Client: The target is a DUF2267 domain-containing protein from Hyphomicrobiales.

Target sequence: MEDLIAKIVADTGVSPDVARKSVIIILKFVRQEAPADKVDDLLDALPGAREALEADGPGGPDGLMAAFNALTSAGLGMMQVQSVVESFGRHAREKAKPGTVEAIVASVPGLGQFV

Starting minibinder: HLTDAERQELEGRLARRDIVNFVQLVIEIAEKYGKAKLEELKAFRDKAVQNWKDEIADQDWSEEIKQKARDVLAKETARLNRVIAEIAAQ

Structure prediction before any mutation:
């Protein structure tokens, strides 16, 4: 998880605090929308992510509109949402089992444009 | 290394791409949910379009580059408005 946050900061220039909040929002959204086994595969690739989700508490954005609003409320500009999601996707593809990101994207209509 | 002018041009092109991608995403959401989430969709559109306008205005870009981004935003917003109107009429 810390490596992902550092990559997002490097790729996009957002603050580490905003990057961390964004990662948690994205993980909560994916947990609600994607198959549980693919979510598990993603979380296995992000050391500390399960602990961070538990500490942040239950709940999360319900659907893509809510997730987008949560990301902008966390401090992302409109252009930064897309670059943060792209950076997240690149890291996840590198670290998770092959096909994990593709299966998650397939479960969420429209997400494939953002990779 | 990019000059400031080259940086602004690249950022402007990426922003125009981002606007098109964003509107396409919202159209897909609209088609998935149809009338069931029409009021939420309208509110989301209004907030997002205003956020794009404000963000374009705040950029360190030439007026030419800002106007190109505004033109794309206006065209894409009109496309989204047409989709929402078609759903509302169903």
């Amino acid at each position: 998880m810390e490596d992902l946050i550092a990559k997002i900061v490097a790729d996009t220039g957002v603050s580490p605090d905003v990057a961390r909040k964004s990662v948690i929002i994205i993980l909560k959204f994916v947990r609600q929308e994607a198959p549980a086994d693919k979510v598990d595969d993603l979380l296995d690739a992000l050391p500390g992510a399960r602990e961070a989700l538990e500490a942040d508490g239950p709940g999360g954005p319900d659907g893509l509109m809510a997730a987008f609003n949560a990301l902008t409320s966390a401090g992302l500009g409109m252009m930064q949402v897309q670059s943060v999601v792209e950076s997240f996707g690149r890291h996840a593809r590198e670290k998770a089992k092959p096909g994990t990101v593709e299966a998650i994207v397939a479960s969420v209509p429209g997400l494939g444009q953002f990779v | 290394h990019l000059t400031d002018a080259e940086r602004q041009e690249l950022e402007g092109r990426l922003a125009r791409r981002d606007i098109v991608n964003f509107v396409q995403l919202v159209i897909e959401i609209a088609e998935k949910y149809g009338k069931a989430k029409l009021e939420e969709l309208k509110a989301f559109r209004d907030k997002a379009v205003q956020n794009w306008k404000d963000e374009i205005a705040d950029q360190d870009w030439s007026e030419e580059i800002k106007q190109k981004a505004r033109d794309v935003l206006a065209k894409e917003t009109a496309r989204l408005n047409r989709v929402i109107a078609e759903i509302a009429a169903q």

Consultant: Every structure and binding outcome here comes from computation, not measurement.

Client: In the first trial, is Glu55 to Trp bad news for binding? This binder glutamate lies against target Gly77, Met78 and Met79 and hydrogen-bonds to the backbone of both methionines.

Consultant: Yes, the prediction is very bad news. The binder no longer has a reliable placement on the target. Tryptophan probably crowds the site, and it cannot accept hydrogen bonds as a carboxylate does. The starting design remains the incumbent, our best so far.

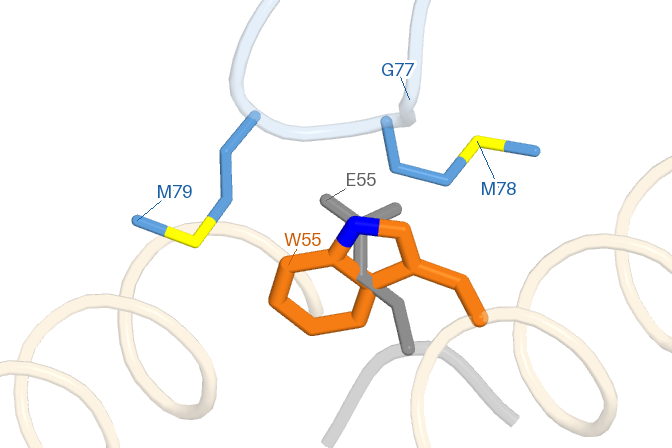
Binder Glu55 to Trp, with the old side chain gray, the new one orange, and target Gly77, Met78 and Met79 blue. These views use one predicted model apiece and draw its polar contacts as dashes; some don't hold up in repeat predictions, and the text doesn't count them.

Client: Binder Phe22 rests on target Phe68 and Met78, and binder Ile29 on target Leu64 and Met65. So if I introduce Phe22 to Tyr and Ile29 to Arg, does binding go down?

Consultant: Yes, predicted binding drops sharply, so neither is kept. Tyr22 retains its partners and adds target Phe114. Arg29 keeps Leu64 and forms a salt bridge with target Glu33, but leaves Met65. Polar groups may suit this greasy patch poorly, though neither edit can be blamed alone.

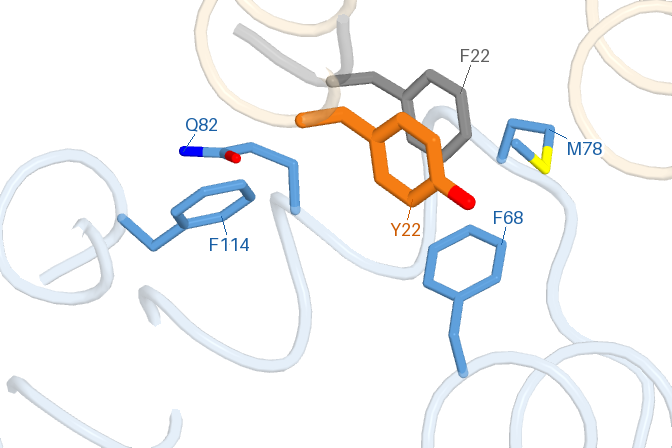
Binder Phe22 to Tyr, with target Phe68, Met78, Gln82 and Phe114.

Client: Binder Lys47, on helix 2, only grazes target Asn69 and Ser73. If Lys47 to Ser were made, would binding suffer?

Consultant: No, it would be expected to hold steady. Serine makes no lasting target contact, suggesting that the lysine contributes little. The incumbent stays.

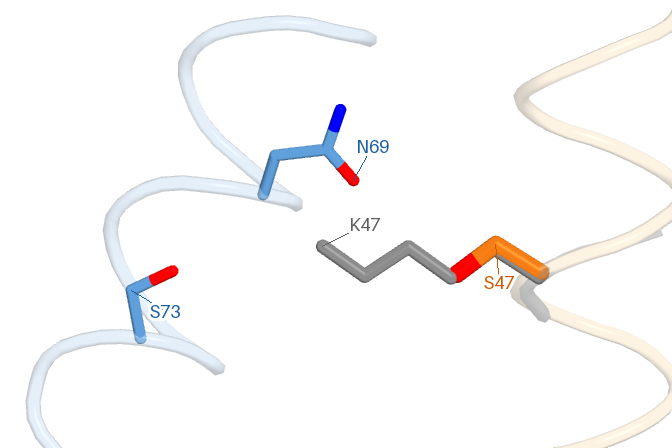
Binder Lys47 to Ser, with target Asn69 and Ser73.

Client: Binder Gln24 just brushes target Gln113, and binder Leu41 scarcely reaches target Met65. Do Gln24 to Asn and Leu41 to Val together reduce binding?

Consultant: No, they increase predicted binding, and both enter the incumbent. Asn24 still only brushes Gln113, while Val41 settles against Met65. A snugger hydrophobic fit may explain the gain, but the two edits' effects are not separated.

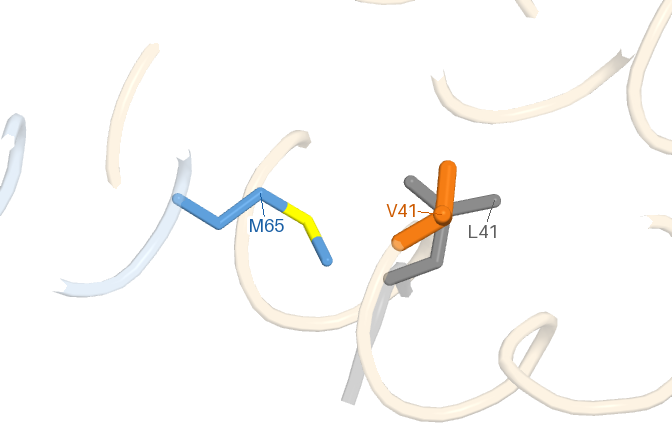
Binder Leu41 to Val, with target Met65.

Client: Binder Phe44, on helix 2, presses against target Met65, Phe68 and Asn69. What's Phe44 to Ile likely to do to binding?

Consultant: Likely diminish it greatly, as the prediction finds no dependable bound arrangement. Isoleucine is hydrophobic too, so the ring's reach and flat face probably matter. Phe44 stays.

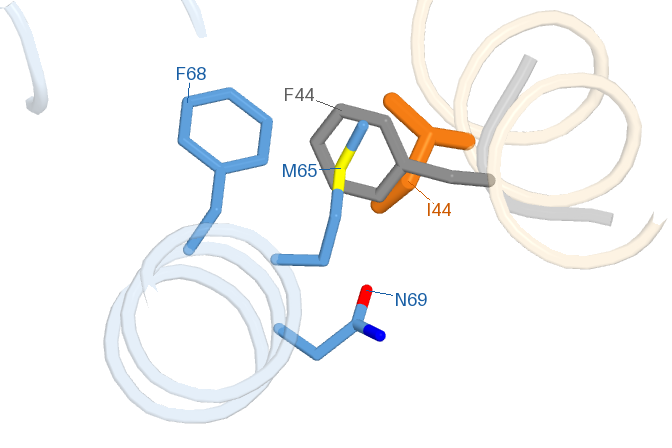
Binder Phe44 to Ile, with target Met65, Phe68 and Asn69.

Client: I would like to ask whether Glu55 to Tyr is bad news, given that binder glutamate's hydrogen bonds to the backbone of target Met78 and Met79.

Consultant: Yes, it's very bad news for predicted binding, and the edit is dropped. No convincing placement emerges. As with tryptophan, a bulky neutral ring seems a poor substitute for the carboxylate.

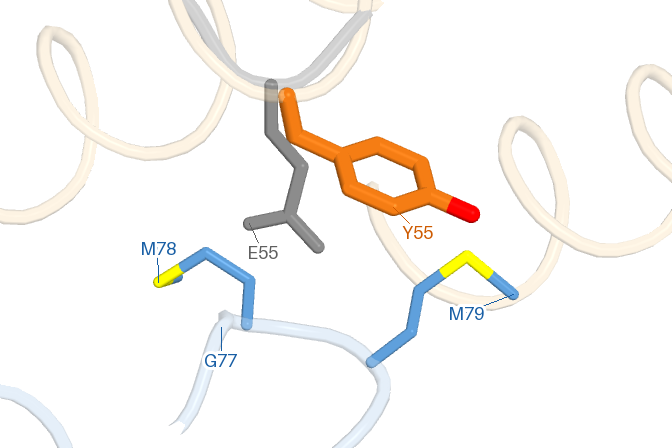
Binder Glu55 to Tyr, with target Gly77, Met78 and Met79.

Client: Binder Glu28, on helix 1, touches target Gly110 and hydrogen-bonds to its backbone and to target Gln113. If I introduce Glu28 to Met, does binding go down?

Consultant: No, modelled binding holds steady. Methionine lies against target Pro109 and Gly110, while binder Lys32 loses touch with Pro109. Nonpolar contact with this loop may offset the lost hydrogen bonds. The incumbent keeps Glu28.

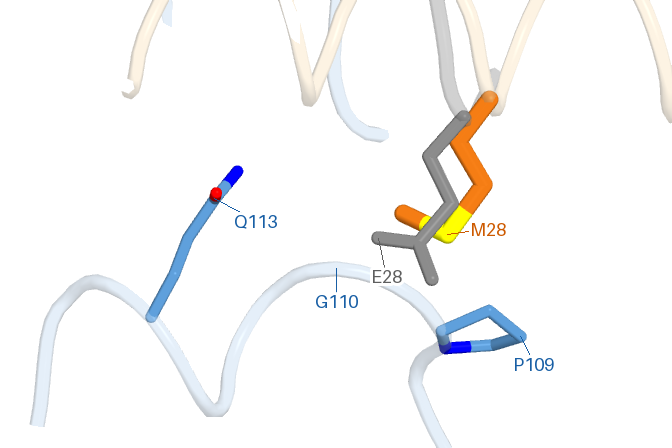
Binder Glu28 to Met, with target Pro109, Gly110 and Gln113.

Client: Binder Asn21 skims target Gln82, Gln113 and Phe114, and binder Leu25 sits on target Gly110 and Phe114. If Asn21 to Ser and Leu25 to Val were made, would binding suffer?

Consultant: No, it is predicted to hold steady. Ser21 skims just the two glutamines. Val25 keeps leucine's partners and adds Gln113, while binder Asn24 and Tyr33 settle on target Gln113 and Pro109, respectively. Those contacts may compensate for the smaller side chains. Neither edit is carried forward.

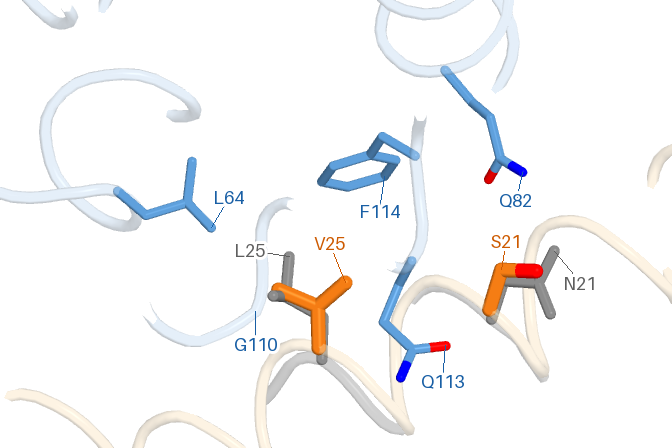
Binder Leu25 to Val and Asn21 to Ser, with target Leu64, Gln82, Gly110, Gln113 and Phe114.

Client: Binder Glu55 engages target Gly77, Met78 and Met79, with hydrogen bonds to the backbone of the last two. Does Glu55 to Ser reduce binding?

Consultant: Yes, it reduces computed binding, so Glu55 stays. Serine retains only the hydrogen bond to the Met78 backbone. Binder Glu28 also loses its bond to the backbone of target Gly110, and binder Lys32 its contact with target Pro109. Serine seems too short to do glutamate's whole job, and it lacks the charge.

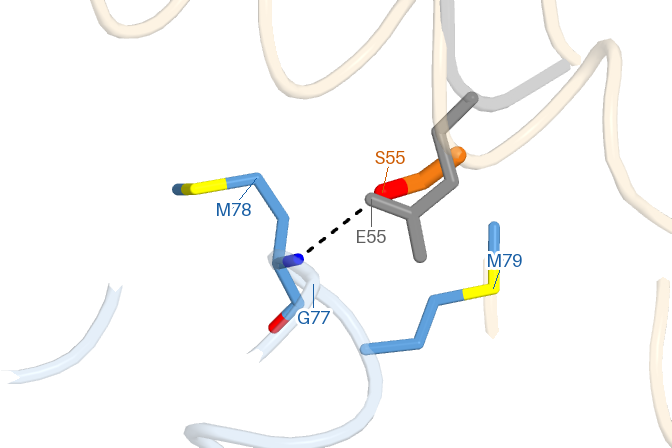
Binder Glu55 to Ser, with target Gly77, Met78 and Met79.

Client: Back at binder Lys47, with its faint touch on target Asn69 and Ser73, what's Lys47 to Tyr likely to do to binding?

Consultant: Likely diminish it, according to the prediction, so Lys47 stays. Tyrosine leans on Asn69 and hydrogen-bonds to target Thr72, but binder Ile29 loses target Leu64. Unlike the small serine tolerated here, the ring may shift the binder at a cost that outweighs the new contacts. Touching more of the target at one position need not mean fitting it better.

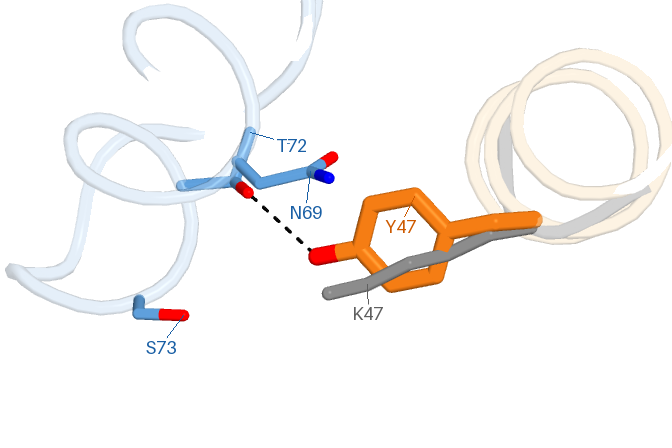
Binder Lys47 to Tyr, with target Asn69, Thr72 and Ser73.

Client: Binder Phe44 covers target Met65, Phe68 and Asn69, and Gln59, in a binder loop, touches target Met79. Is Phe44 to Thr with Gln59 to Val bad news?

Consultant: Yes, very bad news in the prediction, and both are discarded. Thr44 reaches only Met65, Val59 has no stable target contact, and binder Phe22 loses target Met78. The isoleucine result points to the missing ring, though Val59 may contribute.

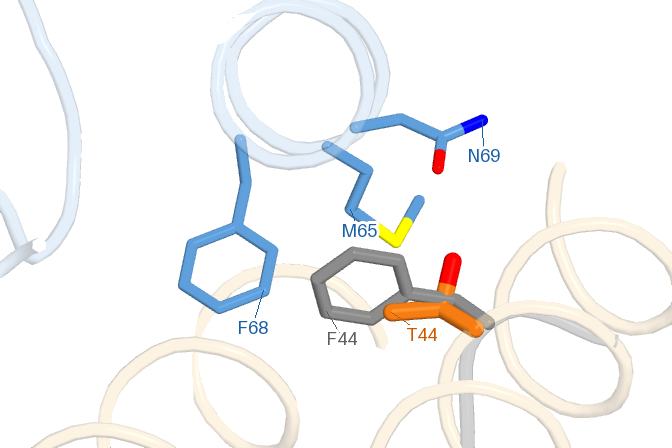
Binder Phe44 to Thr, with target Met65, Phe68 and Asn69.

Client: So if I introduce Phe44 to Gln alone, replacing the binder's ring over target Met65, Phe68 and Asn69, does binding go down?

Consultant: Yes, predicted binding drops steeply, and the incumbent stands. Glutamine touches target Met65 and hydrogen-bonds to Asn69 but misses Phe68. Binder Ile29 and Val41 also lose target Leu64 and Met65, respectively. A hydrogen bond apparently cannot replace the aromatic packing.

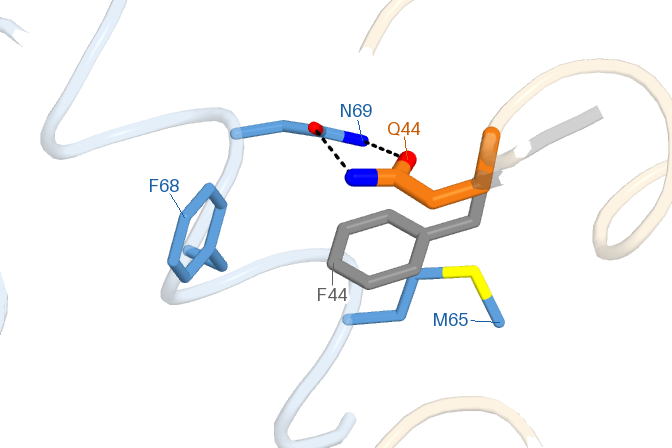
Binder Phe44 to Gln, with target Met65, Phe68 and Asn69.

Client: Binder Ala48, on helix 2, hardly reaches target Met78. If Ala48 to His were made, would binding suffer?

Consultant: No, predicted binding would actually improve, and His48 joins the incumbent. It nestles against target Phe68, Thr72 and Met78 and hydrogen-bonds to target Asn69, although binder Glu55 loses its bond to the target's Met79 backbone. The polar ring probably fills space that alanine leaves empty.

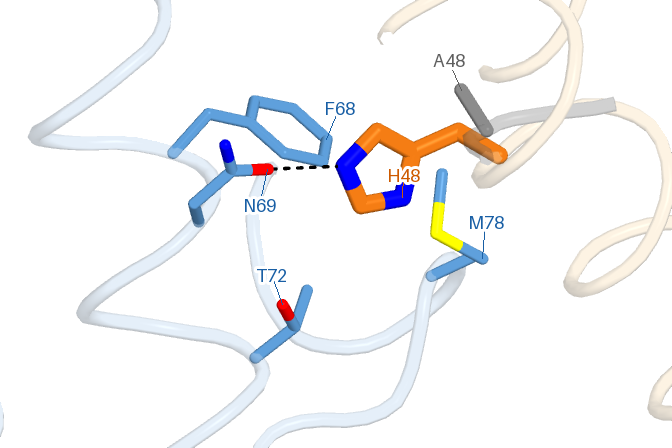
Binder Ala48 to His, with target Phe68, Asn69, Thr72 and Met78.

Client: Binder Leu25, on helix 1, contacts target Gly110 and Phe114. Does Leu25 to Met reduce binding?

Consultant: No, it increases modelled binding and is carried forward. Methionine keeps both partners and adds target Leu64, Phe68 and Gln113. Binder Asn21 gains a hydrogen bond to the Gln113 backbone, and binder Glu55 regains its bond to target Met79. The longer, flexible chain probably reaches further into this hydrophobic hollow.

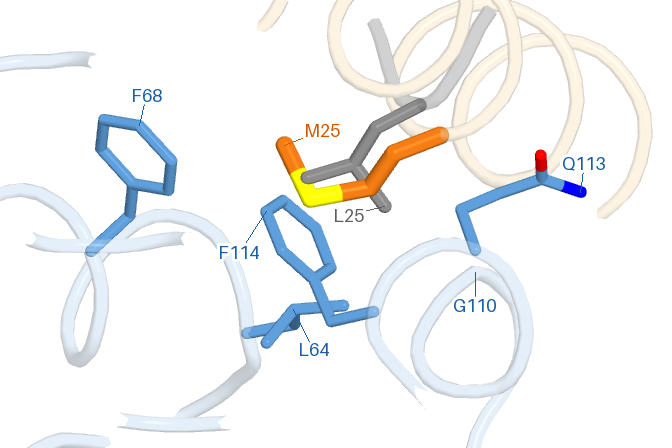
Binder Leu25 to Met, with target Leu64, Phe68, Gly110, Gln113 and Phe114.

Client: With binder Met25 touching target Leu64, Phe68, Gly110, Gln113 and Phe114, what's Met25 to Tyr likely to do to binding?

Consultant: Likely diminish it, by the prediction, so Met25 stays. Tyrosine keeps all those partners except Gln113 and hydrogen-bonds to the Leu64 backbone. However, binder Lys32 loses target Pro109, and binder Trp61 loses target Met79. The rigid ring may nudge the binder out of position.

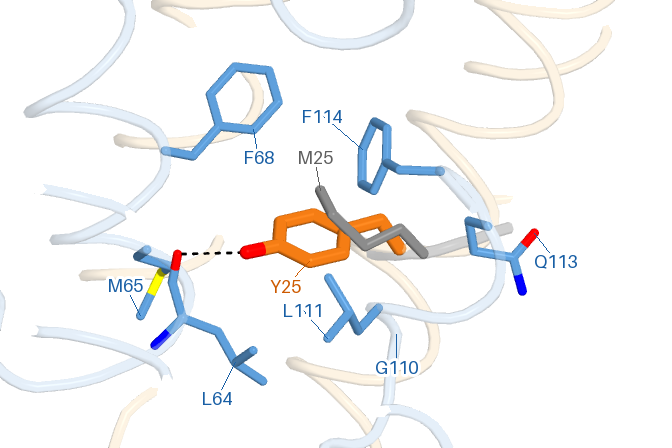
Binder Met25 to Tyr, with target Leu64, Met65, Phe68, Gly110, Leu111, Gln113 and Phe114.

Client: Binder Glu55 still meets target Gly77, Met78 and Met79, bonding to the methionines' backbone. Is Glu55 to Lys bad news?

Consultant: Yes, it's bad news for predicted binding, and the incumbent is unchanged. Lysine touches only Met79 and makes neither hydrogen bond. These methionines begin a target helix, where free backbone NH groups and a partial positive charge would be expected to favor an acid.

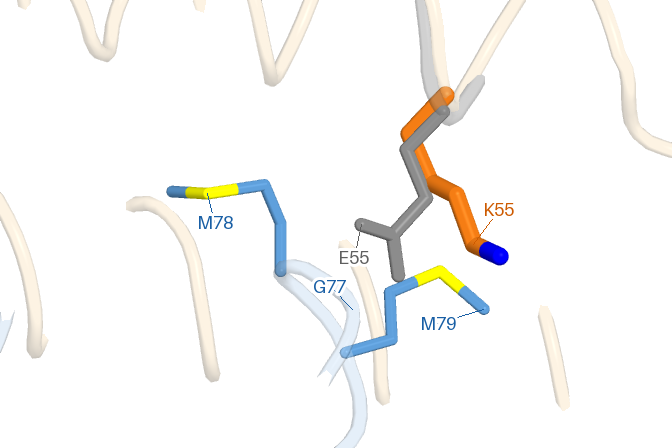
Binder Glu55 to Lys, with target Gly77, Met78 and Met79.

Client: Which design is best overall?

Consultant: The one carrying Gln24 to Asn, Leu25 to Met, Leu41 to Val and Ala48 to His. It is predicted to bind far better than the start, with a confidently modelled interface.

Final sequence: HLTDAERQELEGRLARRDIVNFVNMVIEIAEKYGKAKLEEVKAFRDKHVQNWKDEIADQDWSEEIKQKARDVLAKETARLNRVIAEIAAQ

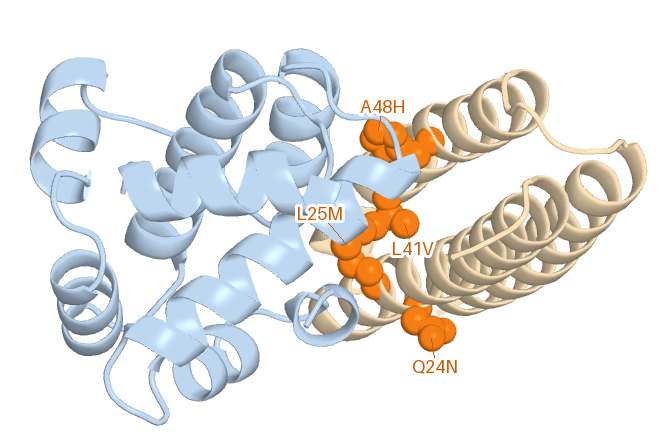
The whole final complex, with the target pale blue, the binder pale orange, and side chains that differ from the start as orange spheres.

Client: What does this target want from a binder?

Consultant: The predictions favor two anchors on binder helix 2: a phenylalanine at 44, over target Met65, Phe68 and Asn69, and a glutamate at 55, accepting backbone hydrogen bonds from target Met78 and Met79. They also favor a flexible methionine at binder position 25, among target Leu64, Phe68 and Phe114, and a histidine at 48, offering both packing and a hydrogen bond. Binder Asn24 and Val41 are favored as a pair.

The predictions argue against giving up the ring at binder position 44, replacing the acid at 55, especially with a large aromatic, putting tyrosine at 25 or 47, or making Phe22 and Ile29 more polar together. They tolerate methionine at 28, serine at 47, and serine at 21 paired with valine at 25.